# Minibinder mutants against a septal ring lytic transglycosylase RlpA family protein

The target is a septal ring lytic transglycosylase RlpA family protein from Deinococcus rubellus, possibly a single domain of it.

Target sequence: MRLRGWLIAATLLASPTALAVRGQAVYYGGKYNPHTRMTAAHRTLPLGSWVRVSLSNGHSVDVLINDRGPFGNSRRIVDLSRTAAARLGILSKGVTEVDVRVLKYGRTGSVRR

Starting binder: DERTYTVIVKDKTDEQTIFNLIDEEENVLAVLTLTKDGELTIRVTRAGYESGLSAAEVIELGKEALADYLAQ

Modelled complex:
Amino acid sequence: MRLRGWLIAATLLASPTALAVRGQAVYYGGKYNPHTRMTAAHRTLPLGSWVRVSLSNGHSVDVLINDRGPFGNSRRIVDLSRTAAARLGILSKGVTEVDVRVLKYGRTGSVRR
Amino acid sequence: DERTYTVIVKDKTDEQTIFNLIDEEENVLAVLTLTKDGELTIRVTRAGYESGLSAAEVIELGKEALADYLAQ
């Protein structure tokens, strides 16, 4: 009797899978928020959403979506406040490739039909 | 099959809040404006008219999704 026992106990910890969207980041002065200067504009995410904006080198920032844009160039997926762009280390760059991952959606209401 | 319809805040001022009603593909089917005094206006978009739903159905989905938003 040959025991072939490779028990691969893959304990898959179920994490919420937040899809990252790859695109370009730009920056601007930012829209005022009384609680944080770590803010960004996004075309469609609910206002009040939090996202992580990551560089390929592993650096990232977490920002509050409090504004709309950037417009005109669909490859630009996020427009960081100057404070957030400085923290991410991209002020010397005009356009930077990033991954954007939603950490928390802003408040929404829904119906299923 | 059931589908989910969602209101998200598009813009907010001291005088009013503007919502987009979106489907699962993020098409904006209607725009809802709620004033601070409680007046509600709903505009069905071109995508709403092209959705395969009637304008009345889009309006009802918007009201129901907004009611869910307000109940939180």

All structures and binding effects described here come from computation, not measurement.

## The binder's N-terminal region, loops and second helix

The first mutant carries Glu26→Asp, in a binder loop with no steady target contact. When this mutation is applied, binding should persist essentially unchanged. Asp26 makes no steady contact either, so shortening the side chain probably costs nothing. The starting design remains the incumbent, the best design so far.

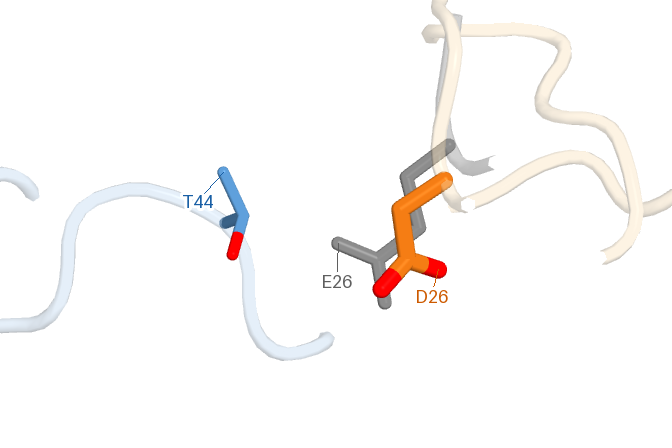
Binder Glu26→Asp beside target Thr44, with the old side chain gray, the new one orange and target residues blue. In every panel, a dashed line is a polar contact in that particular model; the discussion ignores those that don't recur across predictions.

The next combines Arg3→Lys, Tyr5→Leu and Glu64→Gln. Binder strand residues Arg3 and Tyr5 pair through backbone hydrogen bonds with target Arg113 and Val111, while helical Glu64 rests on Val111 and forms a salt bridge with Arg113. The likely effect is that binding gets weaker. No reliable pose emerges, and the mutant is dropped. Glutamine cannot form the salt bridge, but either strand mutation could also be responsible.

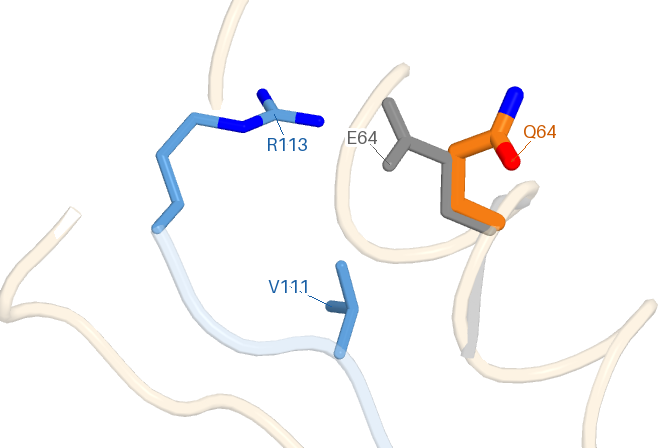
Glu64→Gln with target Val111 and Arg113, the mutant laid onto the earlier pose.

Glu2→Pro, Arg3→Asp and Ala65→Ser come together. Binder Glu2 forms a salt bridge with target Arg112 and lies against Arg113, Arg3 pairs with Arg113, and Ala65 touches target Ser110. With these tried, binding drops sharply, per model. The binder cannot be placed with confidence. Proline and aspartate both suit strands poorly and may disturb the pairing, though neither is tested alone.

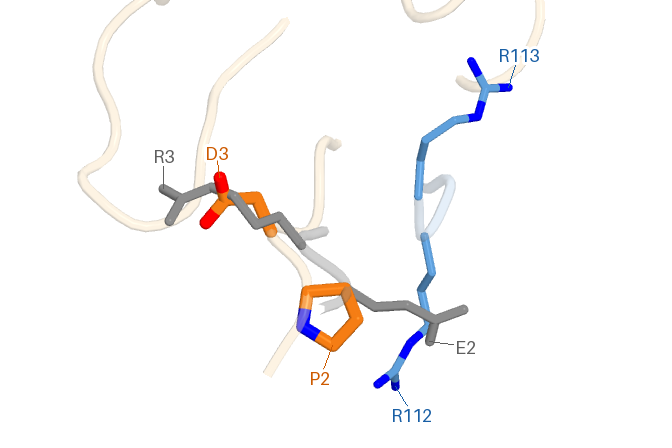
Arg3→Asp and Glu2→Pro with target Arg112 and Arg113, the mutant laid onto the earlier pose.

## The strand beside target Leu47 and Arg68

Lys10→Tyr replaces a binder strand residue that only grazes target Leu47 and Arg68. When it is applied, contact with the target should strengthen. Tyr10 lies against Arg68 and hydrogen-bonds to it through its own backbone, while binder Val9 gains backbone pairing with Leu47. An aromatic ring probably suits an arginine neighbor better than another positive charge does. This mutant becomes the incumbent.

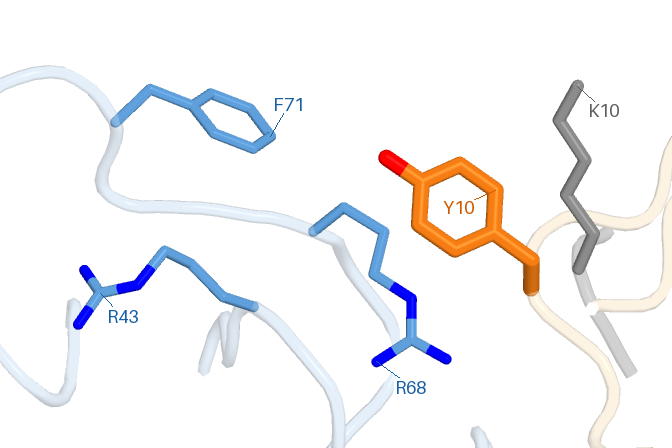
Lys10→Tyr with target Arg43, Arg68 and Phe71.

The following mutant adds Ile8→Glu, Glu26→Met and Leu61→Ile. Binder Ile8 sits on target Pro46, Glu26 brushes target Thr44, and Leu61 covers target Val111 and Arg113. The likely effect is that binding gets stronger, and all three are carried forward. Glu8 forms a salt bridge with target Arg68, touches Leu47 and hydrogen-bonds to its backbone. Met26 settles on Thr44, and Ile61 keeps only Arg113. Nearby, binder Val9 lets go of Leu47 and Arg68, Tyr10 gains a backbone hydrogen bond to target Lys31, and Tyr5 meets Arg113. The new charge pair is a plausible cause, but this mutant cannot apportion the credit.

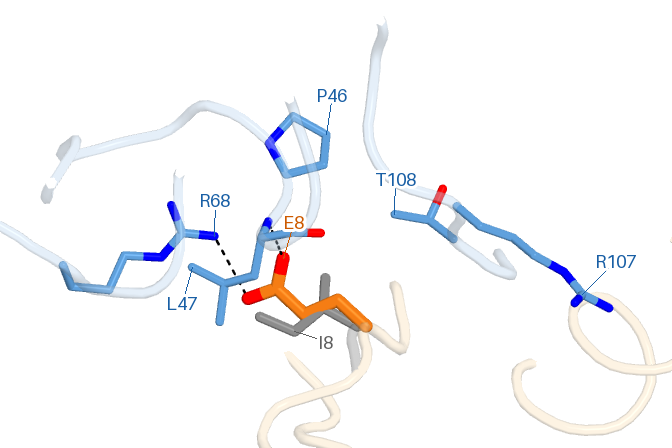
Ile8→Glu with target Pro46, Leu47, Arg68, Arg107 and Thr108, the old binder laid onto the new pose.

## The second helix and the adjoining strand

Glu2→Ala, Glu64→Ile and Tyr69→Val are applied next. Binder Glu2 and Glu64 form salt bridges with target Arg112 and Arg113, respectively. Tyr69 lies across target Arg107 and Thr108, its backbone bonded to Arg107. With these tried, binding falls steeply, per model. Ala2 hardly reaches the target, Ile64 retains only Val111, and Val69 retains only Thr108. Binder Tyr10 also loses its bond to Lys31. Releasing several target arginines at once may explain the loss.

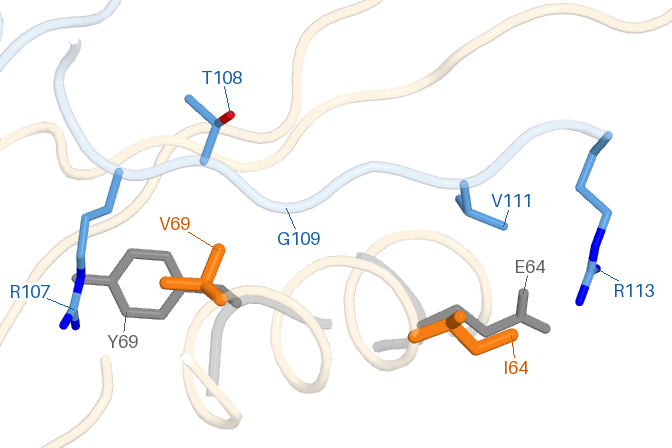
Tyr69→Val and Glu64→Ile with target Arg107, Thr108, Gly109, Val111 and Arg113.

Another mutant carries Thr6→Val, Glu8→Asp and Glu57→Tyr. Binder Thr6 touches target Thr108 and hydrogen-bonds to Ser110, Glu8 engages target Leu47 and Arg68, and Glu57 has no steady partner. When these are applied, binding should weaken greatly. Val6, lacking a hydroxyl, loses the Ser110 bond, but Asp8 keeps the glutamate's contacts and Tyr57 reaches target Arg113. The contacts alone do not explain so large a loss.

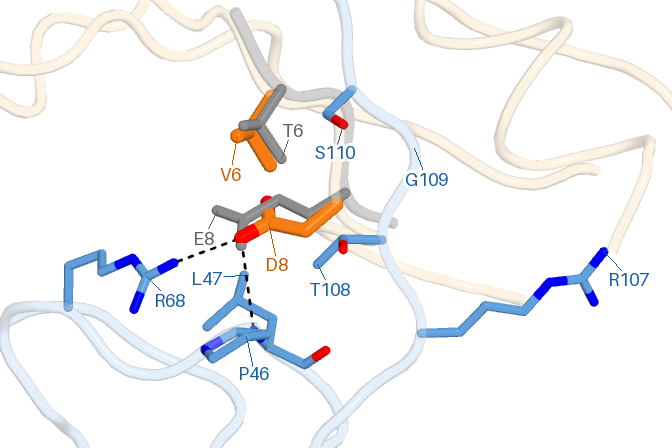
Glu8→Asp and Thr6→Val with target Pro46, Leu47, Arg68 and Arg107 through Ser110.

Glu8→Asp is then made alone, shortening the binder side chain that links target Leu47 and Arg68. The likely effect is that binding gets much weaker. Here Asp8 only rests on target Pro46. Binder Val9 and Tyr10 engage Arg68 instead, Tyr10 loses its bond to Lys31, and Met26 leaves Thr44. Since aspartate fares badly whether or not it makes the salt bridge, charge seems insufficient. Glutamate's extra length may let it reach both partners without straining the strand.

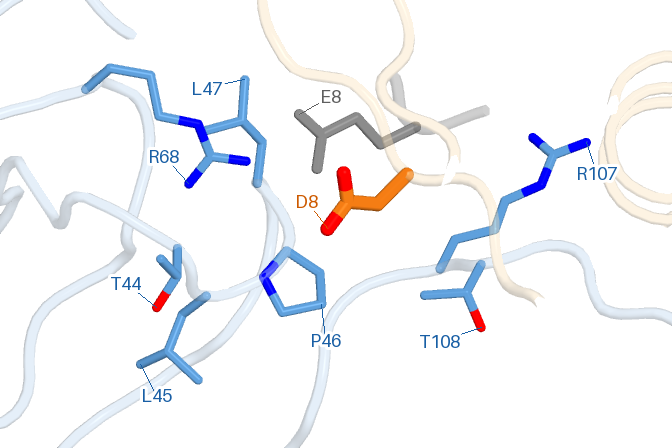
Glu8→Asp with target Thr44 through Leu47, Arg68, Arg107 and Thr108.

Arg3→Glu, Val9→Ala and Lys12→Glu all fall on the binder's first strand. Arg3 pairs with the backbone of target Arg113, Val9 skims target Leu47, and Lys12 makes no steady contact. With these tried, binding rises, per model, giving a new incumbent. Glu3 keeps the pairing, Ala9 still skims Leu47, and Glu12 grazes target Pro34. Binder Tyr10 gains contact with Leu47 and Ile61 regains Val111, while Val7 no longer packs against Gly109. No new salt bridge appears, but a more negative binder may suit this arginine-rich surface. The individual contributions are unresolved.

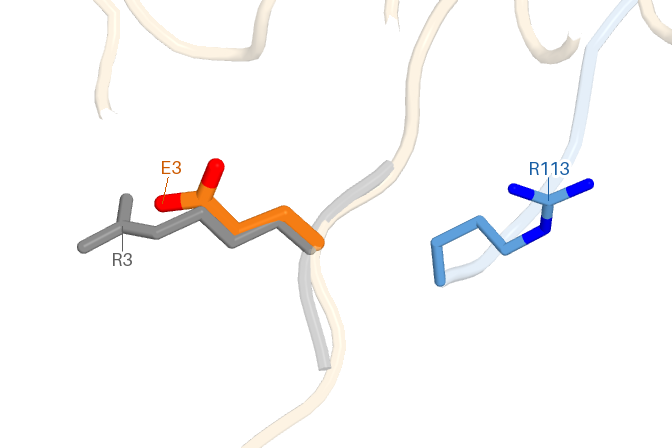
Arg3→Glu with target Arg113.

## The target's C-terminal segment

The next mutant combines Glu3→Arg, Thr4→His and Glu64→Ile. Binder Glu3 pairs with target Arg113, Thr4 lightly touches Ser110 through Arg112, and Glu64 contacts Val111 and bridges to Arg113. When these are applied, binding should stay about the same, so the incumbent stands. Arg3 keeps the backbone pairing, His4 lies against Ser110 and Arg112, and Ile64 holds only Val111. Binder Thr6, Tyr10 and Ile61 each lose some packing. Histidine may offset the losses, but the Glu64 salt bridge appears dispensable in this setting.

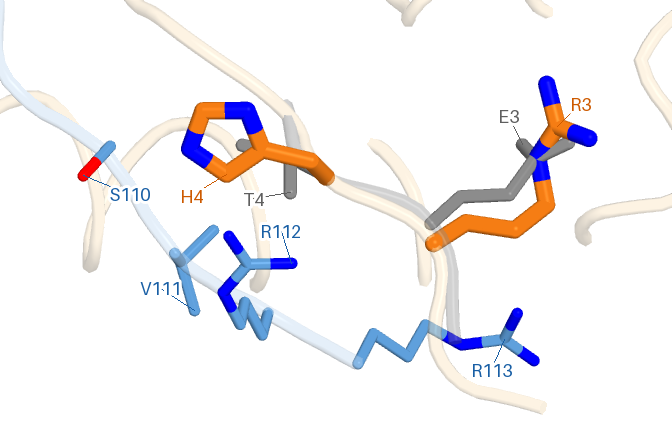
Thr4→His and Glu3→Arg with target Ser110 through Arg113.

Glu12→Met, Asp68→Leu and Gln72→Ser follow. Binder Glu12 grazes target Pro34, Asp68 touches target Gly109 and bonds to the Ser110 backbone, and Gln72 hydrogen-bonds with target Arg107 and the Thr108 backbone. The likely effect is that binding gets weaker. Met12 has no steady contact, Leu68 keeps only Gly109, and Ser72 bonds only to Arg107. Binder Leu70 gains a backbone bond to Arg107, while Ala65 leaves Ser110. The lost bonds to the target's backbone may matter most, since burying backbone polar groups without partners is costly.

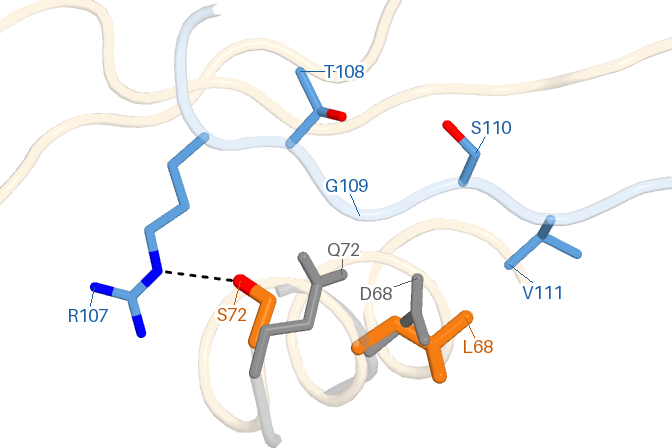
Asp68→Leu and Gln72→Ser with target Arg107 through Val111.

Glu3→Tyr, Val7→Ser and Tyr69→His are made together. Binder Glu3 and Val7 pair with the backbones of target Arg113 and Gly109, and Tyr69 covers Arg107 and Thr108. With these tried, binding drops heavily, per model. No dependable pose is found. Serine favors strands less than valine and histidine offers a smaller ring than tyrosine, so either could contribute.

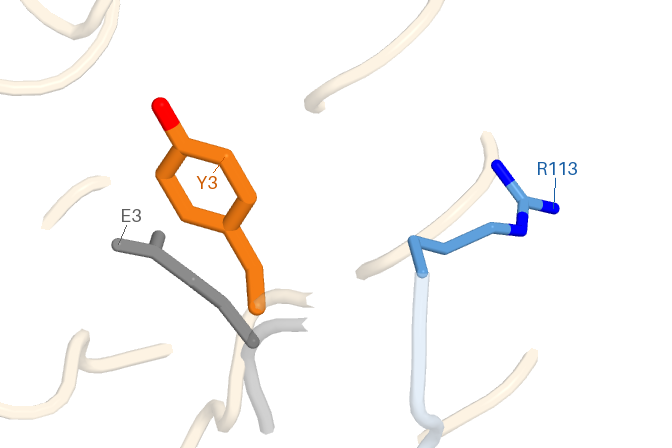
Glu3→Tyr with target Arg113, the mutant laid onto the earlier pose.

## The first strand and the end of the second helix

Glu8→Val alone replaces the binder carboxylate that engages target Arg68 and the Leu47 backbone. When it is applied, binding should weaken severely. Val8 rests on target Pro46 and Thr108. Binder Ala9 and Tyr10 bond to Arg68 through their backbones, and Tyr10 leaves Lys31 and Leu47. Valine cannot supply glutamate's polar bonds, and the substitute contacts apparently do not compensate.

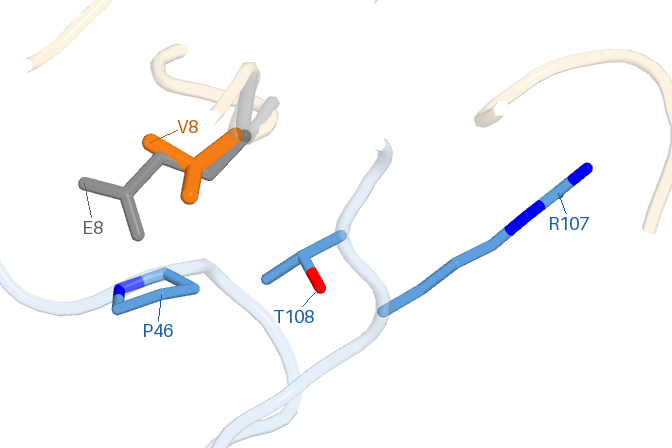
Glu8→Val with target Pro46, Arg107 and Thr108, the old binder laid onto the new pose.

Glu3→Asp, Glu8→Pro and Glu12→Tyr alter binder residues that contact target Arg113, the Leu47 and Arg68 pair, and, faintly, Pro34, respectively. The likely effect is that binding gets far weaker. The binder adopts a different pose in which none of the new residues touches the target steadily. Proline lacks both a carboxylate and a backbone NH and may disrupt the strand, although the other mutations could share the blame.

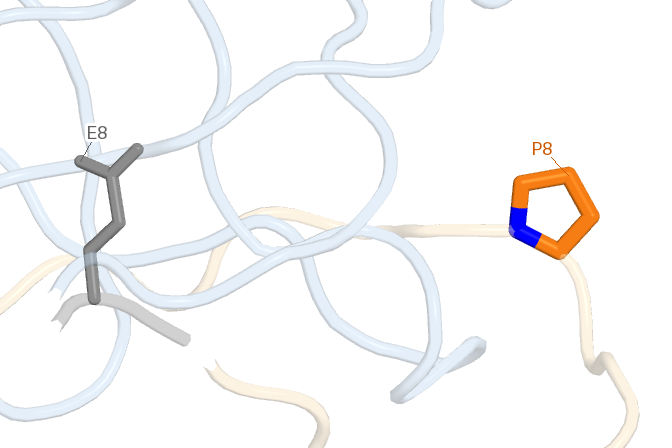
Glu8→Pro, the old binder laid onto the new pose, with no target residue close enough to be drawn.

Glu3→Asp also appears with Val7→Ile and Tyr69→Ile. Binder Glu3 and Val7 pair with target Arg113 and Gly109, while Tyr69 lies on Arg107 and Thr108. With these tried, binding declines steeply, per model. No trustworthy pose results. Val7→Ile is chemically mild, so suspicion falls more on the other mutations, both at positions altered in earlier low-ranking mutants.

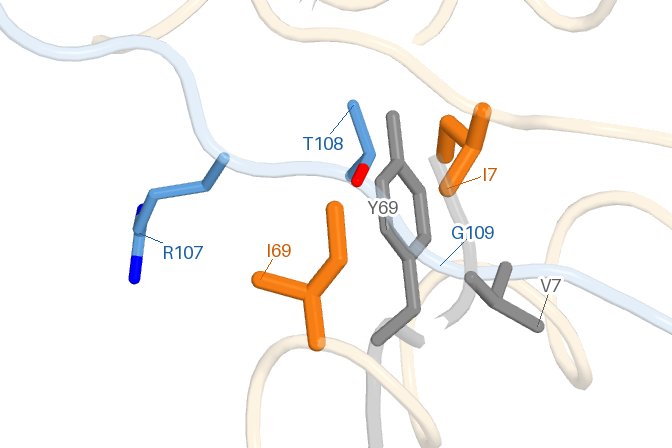
Tyr69→Ile and Val7→Ile with target Arg107, Thr108 and Gly109.

Glu8→Ile restores the starting residue in place of the binder glutamate that holds target Leu47 and Arg68. When it is applied, contact with the target should weaken greatly. Ile8 returns to target Pro46, binder Ala9 and Tyr10 engage Arg68, and Tyr10 releases Lys31 and Leu47. This reversal isolates Glu8 as important in the incumbent and suggests it contributed to the earlier gain.

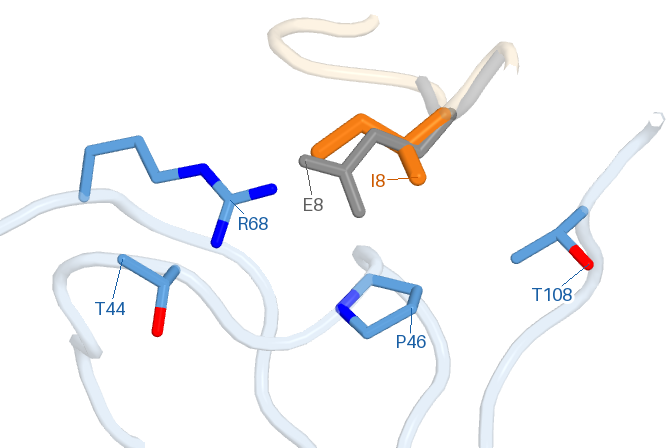
Glu8→Ile with target Thr44, Pro46, Arg68 and Thr108, the old binder laid onto the new pose.

Tyr69→Glu alone replaces the binder ring lying across target Arg107 and Thr108. The likely effect is that binding gets much weaker. The mutant has no reliable pose, even though glutamate could in principle pair with Arg107. Together with the valine, histidine and isoleucine mutants, this suggests that the site needs a large aromatic surface.

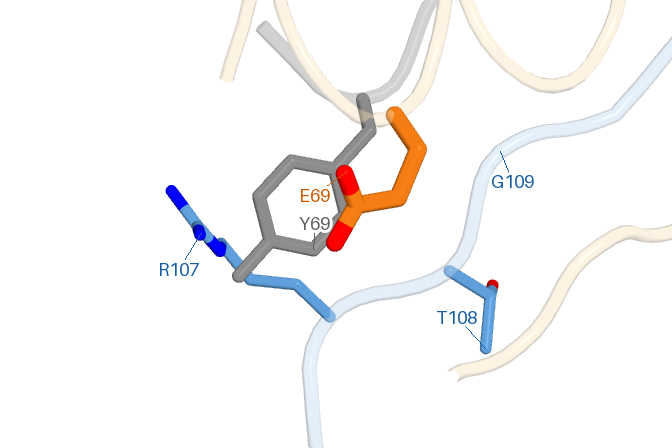
Tyr69→Glu with target Arg107, Thr108 and Gly109.

## What the predictions favor

The best design carries Arg3→Glu, Ile8→Glu, Val9→Ala, Lys10→Tyr, Lys12→Glu, Glu26→Met and Leu61→Ile. It is predicted to bind far better than the starting design, with a confidently modelled interface.

Final binder: DEETYTVEAYDETDEQTIFNLIDEEMNVLAVLTLTKDGELTIRVTRAGYESGLSAAEVIEIGKEALADYLAQ

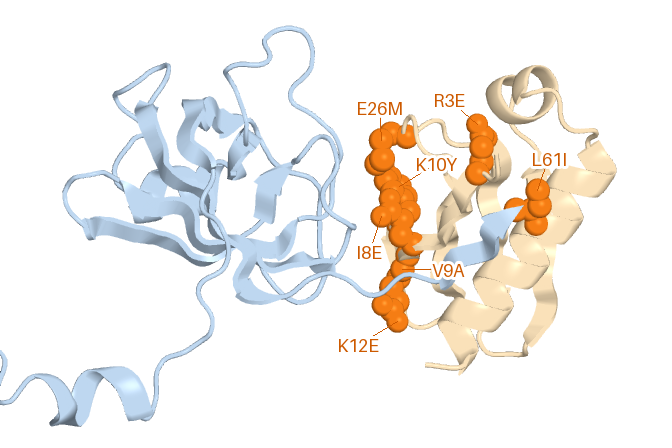
The whole final complex, with the target pale blue, the binder pale orange and side chains that differ from the start as orange spheres.

The predictions favor a binder strand whose positions 3, 5 and 7 pair with the backbones of target Arg113, Val111 and Gly109. Single mutations support three side chains most clearly. Binder position 8 needs glutamate, charged and long enough to engage target Arg68 and the Leu47 backbone. Position 10 prefers tyrosine to lysine, and in the final design it lies on target Lys31 and Leu47. Position 69 favors tyrosine across target Arg107 and Thr108.

Combined mutations give less certain support for polar Asp68 and Gln72 in the binder, bonded to the target's backbone at Ser110 and Thr108, and for acidic residues at positions 3 and 12. Binder Ile61 and Glu64 cover target Val111 and Arg113, and Met26 rests on Thr44, but none is shown to be essential.

The predictions disfavor aspartate or a branched hydrophobic residue at binder position 8, and loss of the tyrosine at 69. Proline in or beside the pairing strand and aspartate at position 3 are also best avoided, though they appear only alongside other mutations. Negative charge seems to help on this basic surface only where the side chain's length and shape also fit.